The target was a translation elongation factor EFTs/EF1B dimerisation domain-containing protein from Colossusvirus.

Target sequence, possibly a single domain: MSVGRISTYTHSDKITPNKGAAVVKVTCQTDFAAKTDEFIAFADKVAKFSFASLVVAGDISGWKQVIESFPDLEEERQALSKTLKETVTVEDIVILTL

Starting nanobody, numbered sequentially along the chain: QVKLEESGGGSVQTGGSLRLTCAASGRTSGIIAMGWFRQAPGKEREFVSGISWSSGITGYADSVKGRFTISRDNAKNTVDLQMNSLKPEDTAIYYCAAFDLSSGPGPYDLREYWGQGTQVTVSS

Modelled complex:
């Protein structure tokens, strides 16, 4: 059983509610780290930027493609790992669109 | 608020070239990505090409790789799509899109903006 957070982002526009979603799994080692505001904010940001990567790449299969589009996210992951003194990992990204 | 305006569409023969421009105006500091989509009659809108605003990294649909080039001009807040070696199957309305993260309630509200589209017609 992993420790971390499943973050979700559901995307709507003016015409089509709930037209897409991103689900991301971000892990660390302790429940303490997973409950910090910094970890939660990072995980939520990963979900949103993973969805936004569709405008850059058209299709997303994982973290490597997301950080090709948004390399600052990898810097943020590394900085968060250093601050928490834990390994923060983006394990899975699933994107669905209509 | 971001506004997108496409220009540069038109009619060309097979093998010709066109350059599309998307100009972003308004509060553009929060744009994180821009790209081009197209929709042919009777088909779903499809991804063509995109560019990350911060990194400049580009992506292309397989059907246009090697023929289309996306680029941006930070000073003008524009994104161009250079379309070479055009084929009849490239005929579509081309839409510019942008994702913006800085405009909305909440810490990371993602908004999408679309232009009205520009017609590209490629004849035999």
């Amino acid at each position: 059983m992993s420790v971390g957070r499943i973050s979700t982002y559901t995307h709507s526009d003016k015409i089509t509610p709930n037209k897409g979603a991103a689900v991301v799994k971000v892990t660390c080692q302790t429940d303490f780290a997973a409950k910090t505001d910094e970890f939660i904010a990072f995980a939520d940001k990963v979900a949103k930027f993973s969805f936004a990567s569709l405008v850059v790449a058209g299709d997303i299969s994982g973290w490597k493609q997301v950080i090709e589009s948004f390399p600052d996210l990898e810097e943020e992951r590394q900085a968060l790992s250093k601050t928490l003194k834990e390994t923060v990992t983006v394990e899975d990204i699933v994107i669905l669109t209509l | 608020q971001v506004k997108l305006e496409e220009s540069g569409g038109g009619s060309v023969q097979t093998g010709g070239s066109l350059r599309l421009t998307c100009a972003a105006s308004g509060r553009t500091s929060g744009i994180i990505a821009m790209g081009w989509f197209r929709q042919a009659p009777g088909k779903e809108r499809e991804f063509v090409s995109g560019i990350s605003w911060s990194s400049g990294i580009t992506g292309y649909a397989d059907s246009v790789k090697g023929r289309f080039t996306i680029s941006r001009d930070n000073a003008k807040n524009t994104v161009d799509l250079q379309m070479n070696s055009l084929k009849p199957e490239d005929t579509a309305i081309y839409y510019c899109a942008a994702f913006d993260l800085s405009s909305g309630p909440g810490p990371y509200d993602l908004r999408e903006y679309w232009g009205q589209g520009t017609q590209v017609t490629v004849s035999s």

All structures, and all gains, losses and ties described here, were computed rather than measured.

The first candidate combined A33Y, G50F, S55R and A97M. Binder A33 lay against target V55, which G50 and A97 also grazed, while binder S55 hydrogen-bonded to the target's S69 backbone and touched P71. Predicted binding was far weaker than for the starting baseline. The model found no reliable pose, perhaps because larger side chains crowded target V55, though no single change could be blamed.

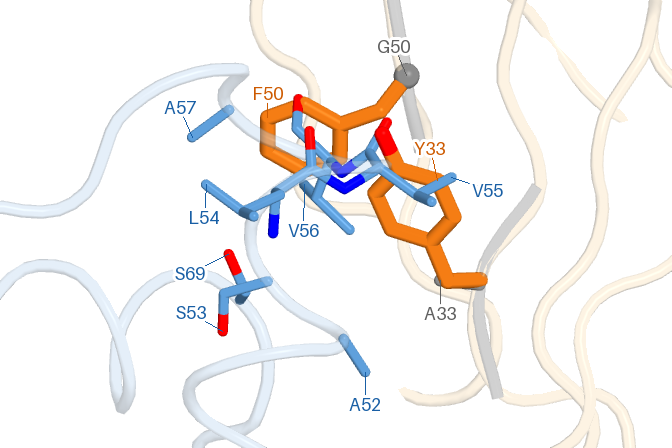
A33Y and G50F overlaid on the earlier pose near target V55 and V56, with old side chains gray, new ones orange and target residues blue. Only one of the repeated predictions is pictured each time, with dashes for its possible hydrogen bonds; only those that persist from model to model count as bonds in the text.

L101M and L110I were paired in CDR3. Binder L101 rested on target F49, while L110 touched target Y9 and A52 and formed a backbone hydrogen bond to Y9. Predicted binding was essentially unchanged. Both positions kept their contacts, with M101 also reaching target K48 and I110 reaching H11, K48 and F51. These similarly sized hydrophobic residues appeared interchangeable here.

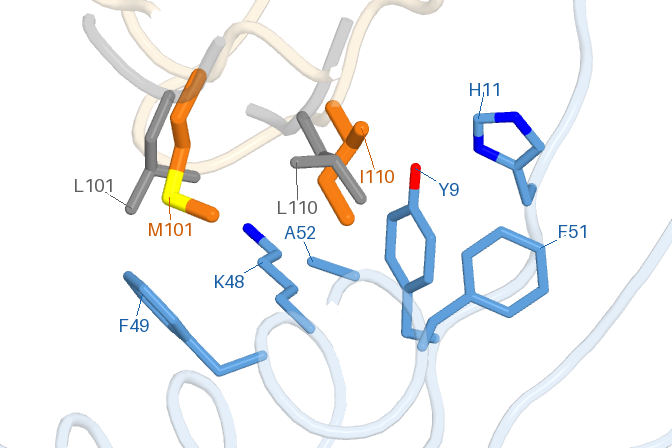
L110I and L101M beside target Y9, H11, K48, F49, F51 and A52.

L110I was then tested alone, replacing the leucine beside target Y9 and A52. The change was expected neither to help nor to hurt. Isoleucine made the same additional contacts, so touching more residues did not by itself improve the design.

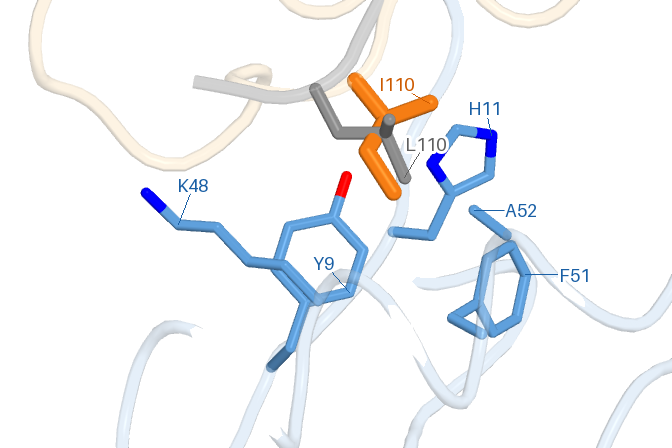
L110I among target Y9, H11, K48, F51 and A52.

In CDR2, I57L and G59T altered an isoleucine lying against target E68 and a glycine whose backbone hydrogen-bonded to that of target V56. The pair was predicted to weaken binding. Binder L57 still touched E68, and T59 bonded to the V56 backbone and met target A57. Losing glycine's flexibility or isoleucine's shape may have been responsible.

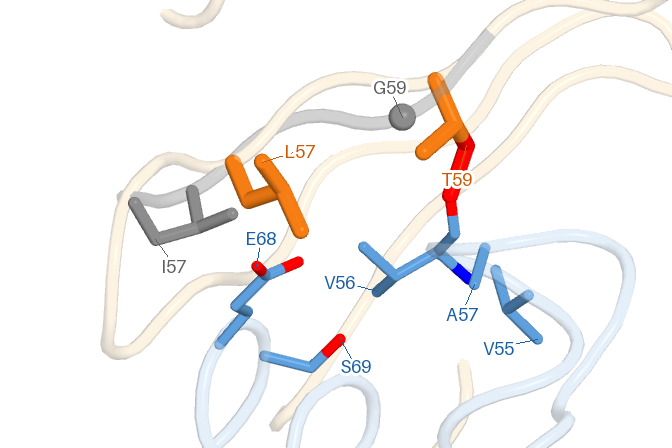
I57L and G59T near target V55, V56, A57, E68 and S69.

D109R reversed the charge of a binder residue that formed a salt bridge with target K48. By the model, this candidate was about as likely to bind as the baseline. R109 made no lasting target contact, suggesting that the bridge had contributed little.

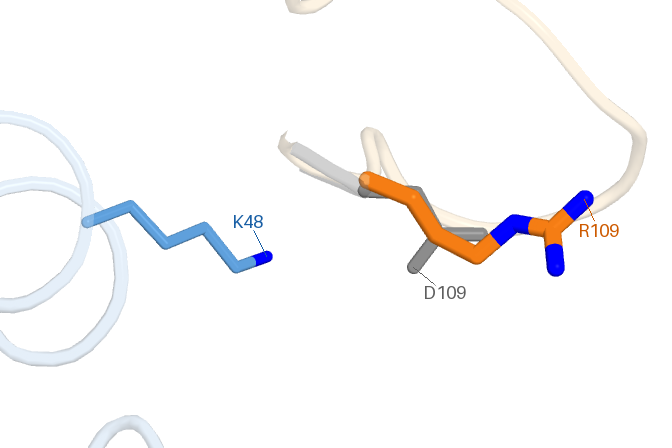
D109R beside target K48.

The next candidate carried I32Y, G35Y, S55L and D109Q. Binder I32 touched target F49 and F70, G35 grazed target V55, S55 bonded to the target's S69 backbone, and D109 paired with target K48. These changes were expected to hurt greatly. No dependable complex emerged. The tyrosines may have been too bulky, and leucine lacked serine's hydroxyl, but these effects were not separated.

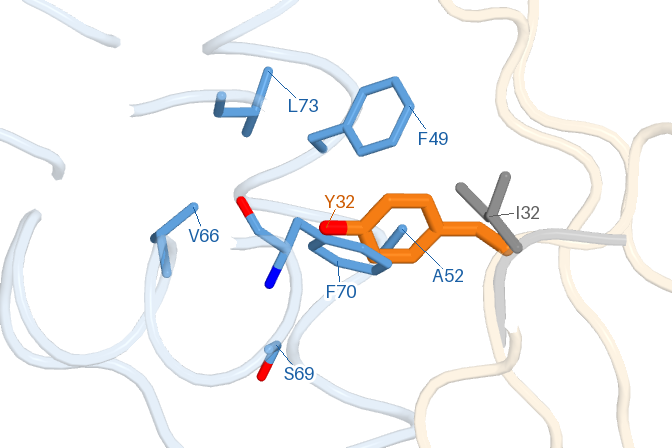
I32Y overlaid on the earlier pose near target F49, A52, S69 and F70.

S54T added a methyl group to a CDR2 residue with no persistent target contact. Predicted binding stayed level. T54 only brushed target F70, probably too lightly to matter.

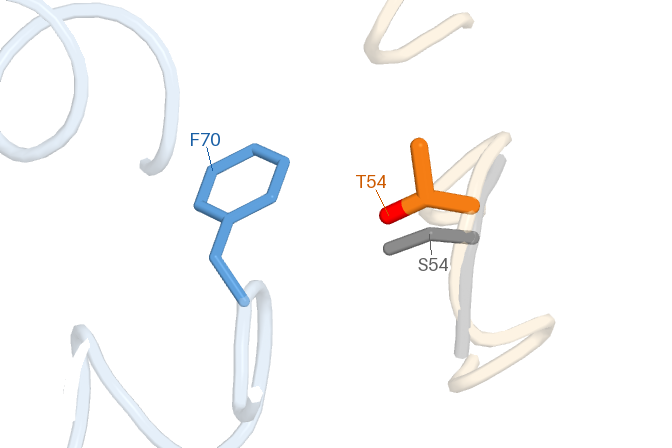
S54T beside target F70.

I51F and Y108E were introduced together. Binder I51 was in marginal contact with target V55 and V56, and the Y108 backbone hydrogen-bonded to target K48. The model rated binding about the same. Binder F51 remained peripheral, E108 merely grazed K48, and the bond from binder G59 to target V56 disappeared. Either these hydrogen bonds were dispensable or their loss was offset.

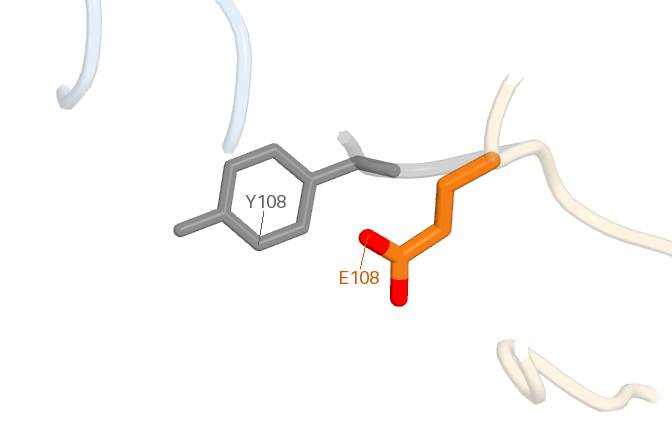
Y108E, with the old binder overlaid on the new pose and no target residue close enough to draw.

D109E lengthened the binder's acidic partner for target K48. The effect on predicted binding was neutral. E109 retained the charge but had no stable target contact, again suggesting that the salt bridge was unnecessary.

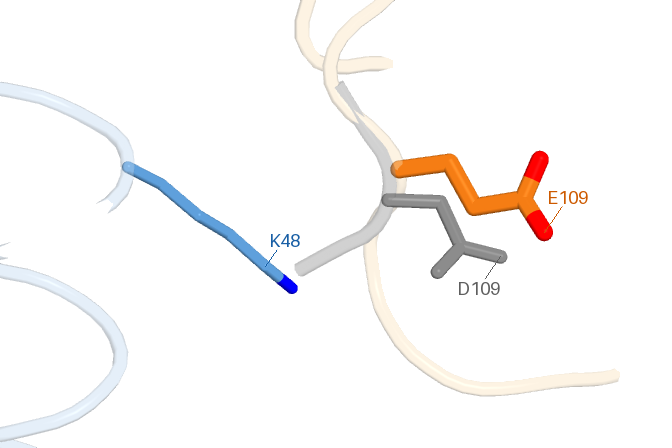
D109E beside target K48.

Another candidate combined I32R, G59R, F99S and D109A. Binder I32 touched target F49 and F70, and F99 lay against target H11, F51, A52 and V55. Binder G59 and D109 bonded to target V56 and K48, respectively. The candidate was much less likely to bind, by the model, and could not be placed with confidence. Removing hydrophobic cover at positions 32 and 99 was a plausible cause, as was crowding at 59.

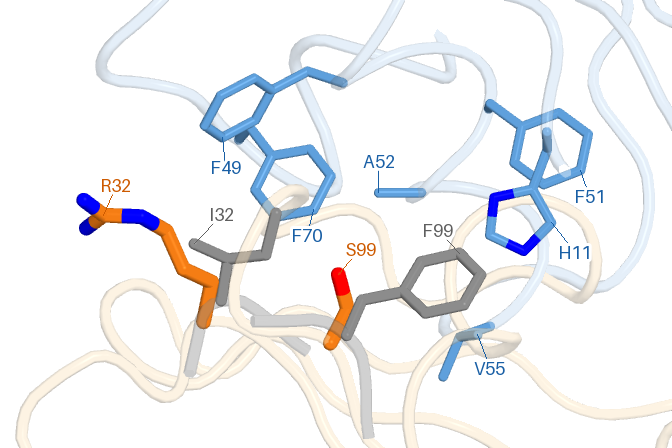
I32R and F99S overlaid on the earlier pose near target H11, F49, F51, A52, V55 and F70.

L101M and L110I were next combined with P107V and Y108G. The binder's leucines touched target F49, Y9 and A52, P107 had no regular contact, and the Y108 backbone bonded to target K48. The set was predicted to strengthen binding, and all four changes entered the baseline. M101 and I110 again broadened their contacts, and V107 brushed K48. The backbones of binder G106 and G108 both bonded to K48, and D109 met target Y9, although E112 lost its packing against target H11. Since L101M and L110I had been neutral, the gain probably involved the changes at 107 and 108, which may have let the loop settle around K48.

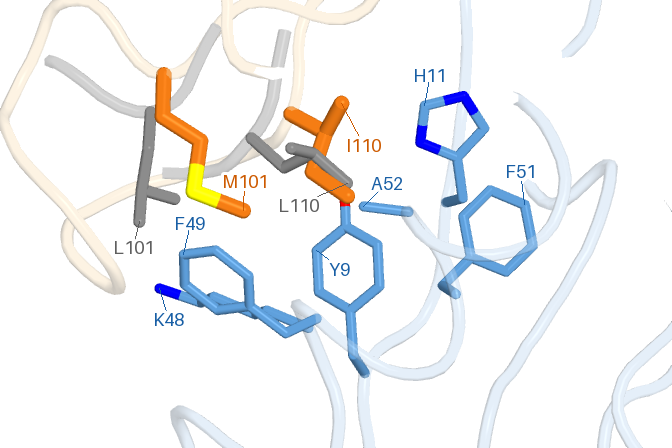
L110I and L101M near target Y9, H11, K48, F49, F51 and A52.

I57F placed an aromatic ring at the binder position adjoining target E68. Predicted binding was stronger, and the change was carried forward. F57 touched target V56 and S69 as well as E68, suggesting that a broad, flat side chain covered this surface better.

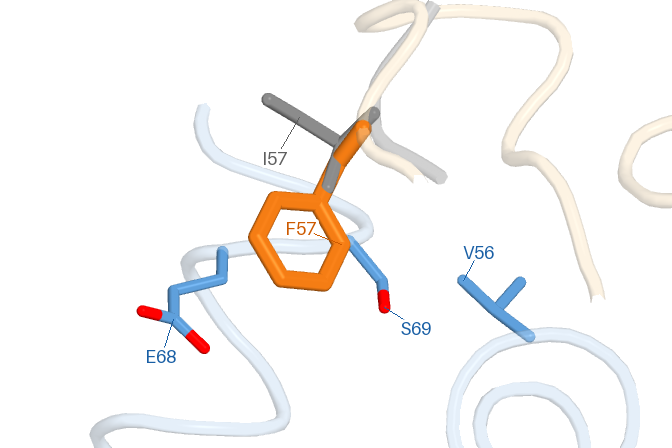
I57F beside target V56, E68 and S69.

M34V and G35N changed neighbouring CDR1 residues that each grazed target V55. The pair was expected to help and joined the baseline. V34 made no sustained target contact, whereas N35 hydrogen-bonded to the target's V55 backbone. Binder G50 gained a backbone bond to target V56, and framework R45 and W114 engaged target D13 through a salt bridge and packing, respectively. Binder I32, F57 and F99 lost contact with target F70, V56 and F51, in that order. The new polar contacts may have outweighed these losses, but neither change was tested alone.

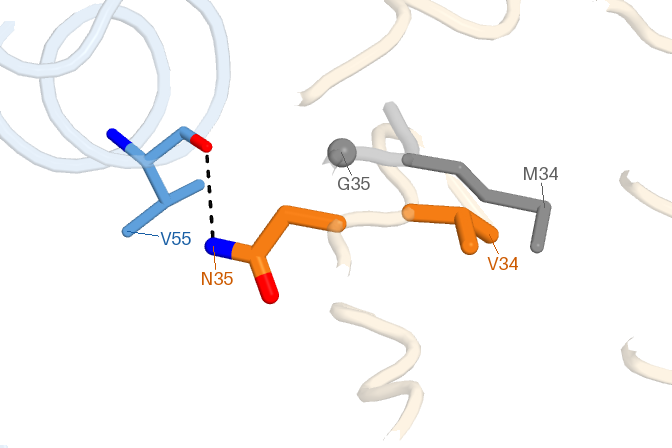
G35N and M34V beside target V55.

F57L replaced the binder's ring, now resting against target E68 and S69, with a smaller aliphatic group. This was predicted to weaken binding sharply. No reliable pose remained, consistent with leucine covering too little of that surface.

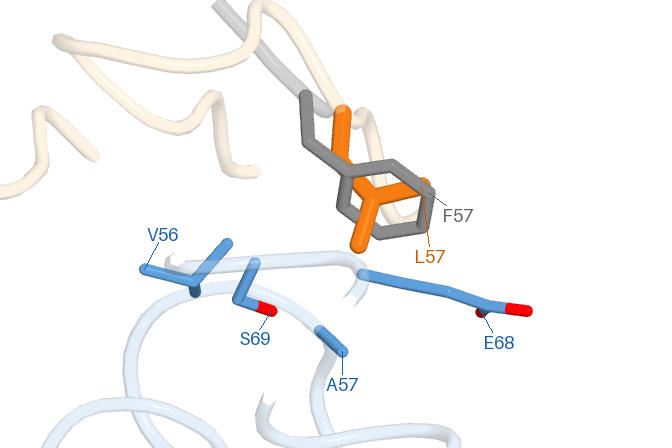
F57L near target V56, A57, E68 and S69.

A33M, S52W, S54D and F99W formed another candidate. Binder A33 grazed target V55 and V56, S54 grazed target S69 and F70, and F99 touched target V55. Binder S52 sat against target V56 and S69, bonding to the S69 backbone. Predicted binding was far weaker, with no well-defined complex. Added bulk, loss of the S52 hydroxyl or the new negative charge could each have contributed.

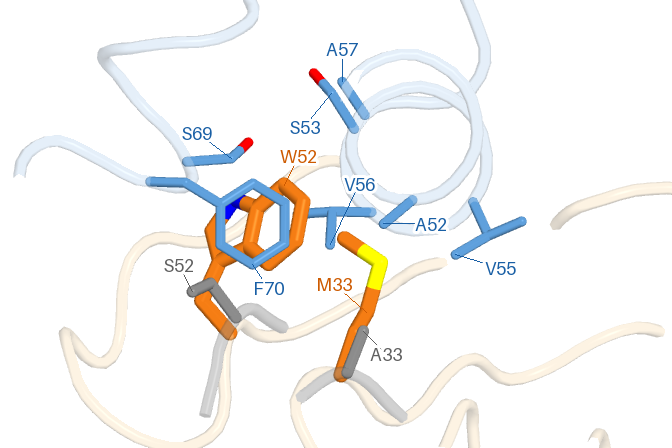
S52W and A33M overlaid on the earlier pose near target V55, V56, S69 and F70.

F57R put a positive charge in place of the binder's ring beside target E68 and S69. The change was expected to hurt substantially. R57 formed a salt bridge with E68 but lost S69, and the pose shifted. Binder M101 and I110 gained contacts with target K48 and A52, while R45 lost its bridge to target D13 and F47 left target V56. Charge pairing apparently could not replace the ring's fit.

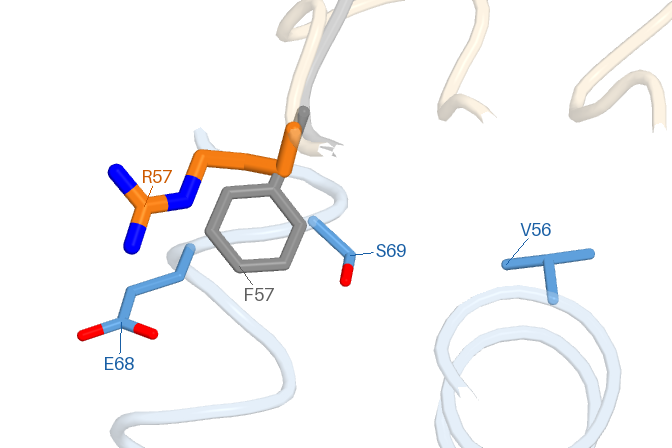
F57R beside target V56, E68 and S69.

The best design carried M34V, G35N, I57F, L101M, P107V, Y108G and L110I. Its interface was modelled with confidence, and its predicted binding was far stronger than at the start.

Final sequence: QVKLEESGGGSVQTGGSLRLTCAASGRTSGIIAVNWFRQAPGKEREFVSGISWSSGFTGYADSVKGRFTISRDNAKNTVDLQMNSLKPEDTAIYYCAAFDMSSGPGVGDIREYWGQGTQVTVSS

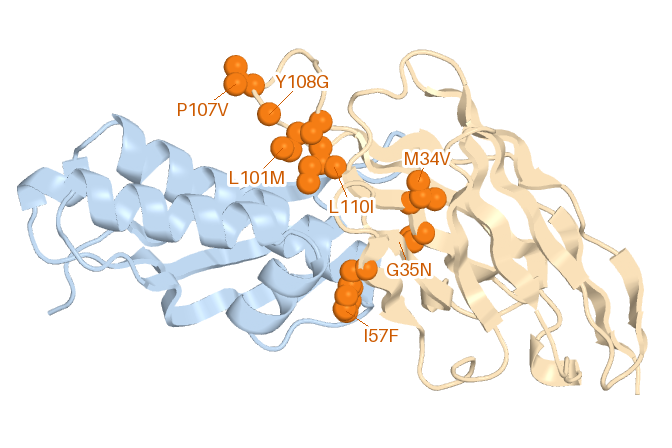
The final complex, with the target pale blue, the binder pale orange and side chains differing from the start shown as orange spheres.

Overall, the predictions favored an aromatic residue at binder position 57, against target E68 and S69, and hydrogen bonds to exposed target backbone. Binder N35 and G50 bonded to target V55 and V56, while binder S52 and S55 bonded to target S69. Hydrophobic side chains supplied the surrounding cover: binder I32 and M101 on target F49, F99 on target V55, F47 on target V56 to G58, and I110 on target Y9, H11 and K48. In CDR3, valine and glycine at 107 and 108 belonged to a favored combination, with the V107 backbone finally bonding to target K48. Binder R45, E112 and W114 engaged the target's H11, D13, I15 and K19 patch, although they were never varied.

The predictions disfavored leucine or arginine in place of binder F57, along with combinations that crowded target V55 and V56 or stripped away hydrophobic cover. They gave little reason to pursue salt bridges for their own sake: the one to target K48 was dispensable in the starting design, and the one to target E68 did not compensate for losing the ring.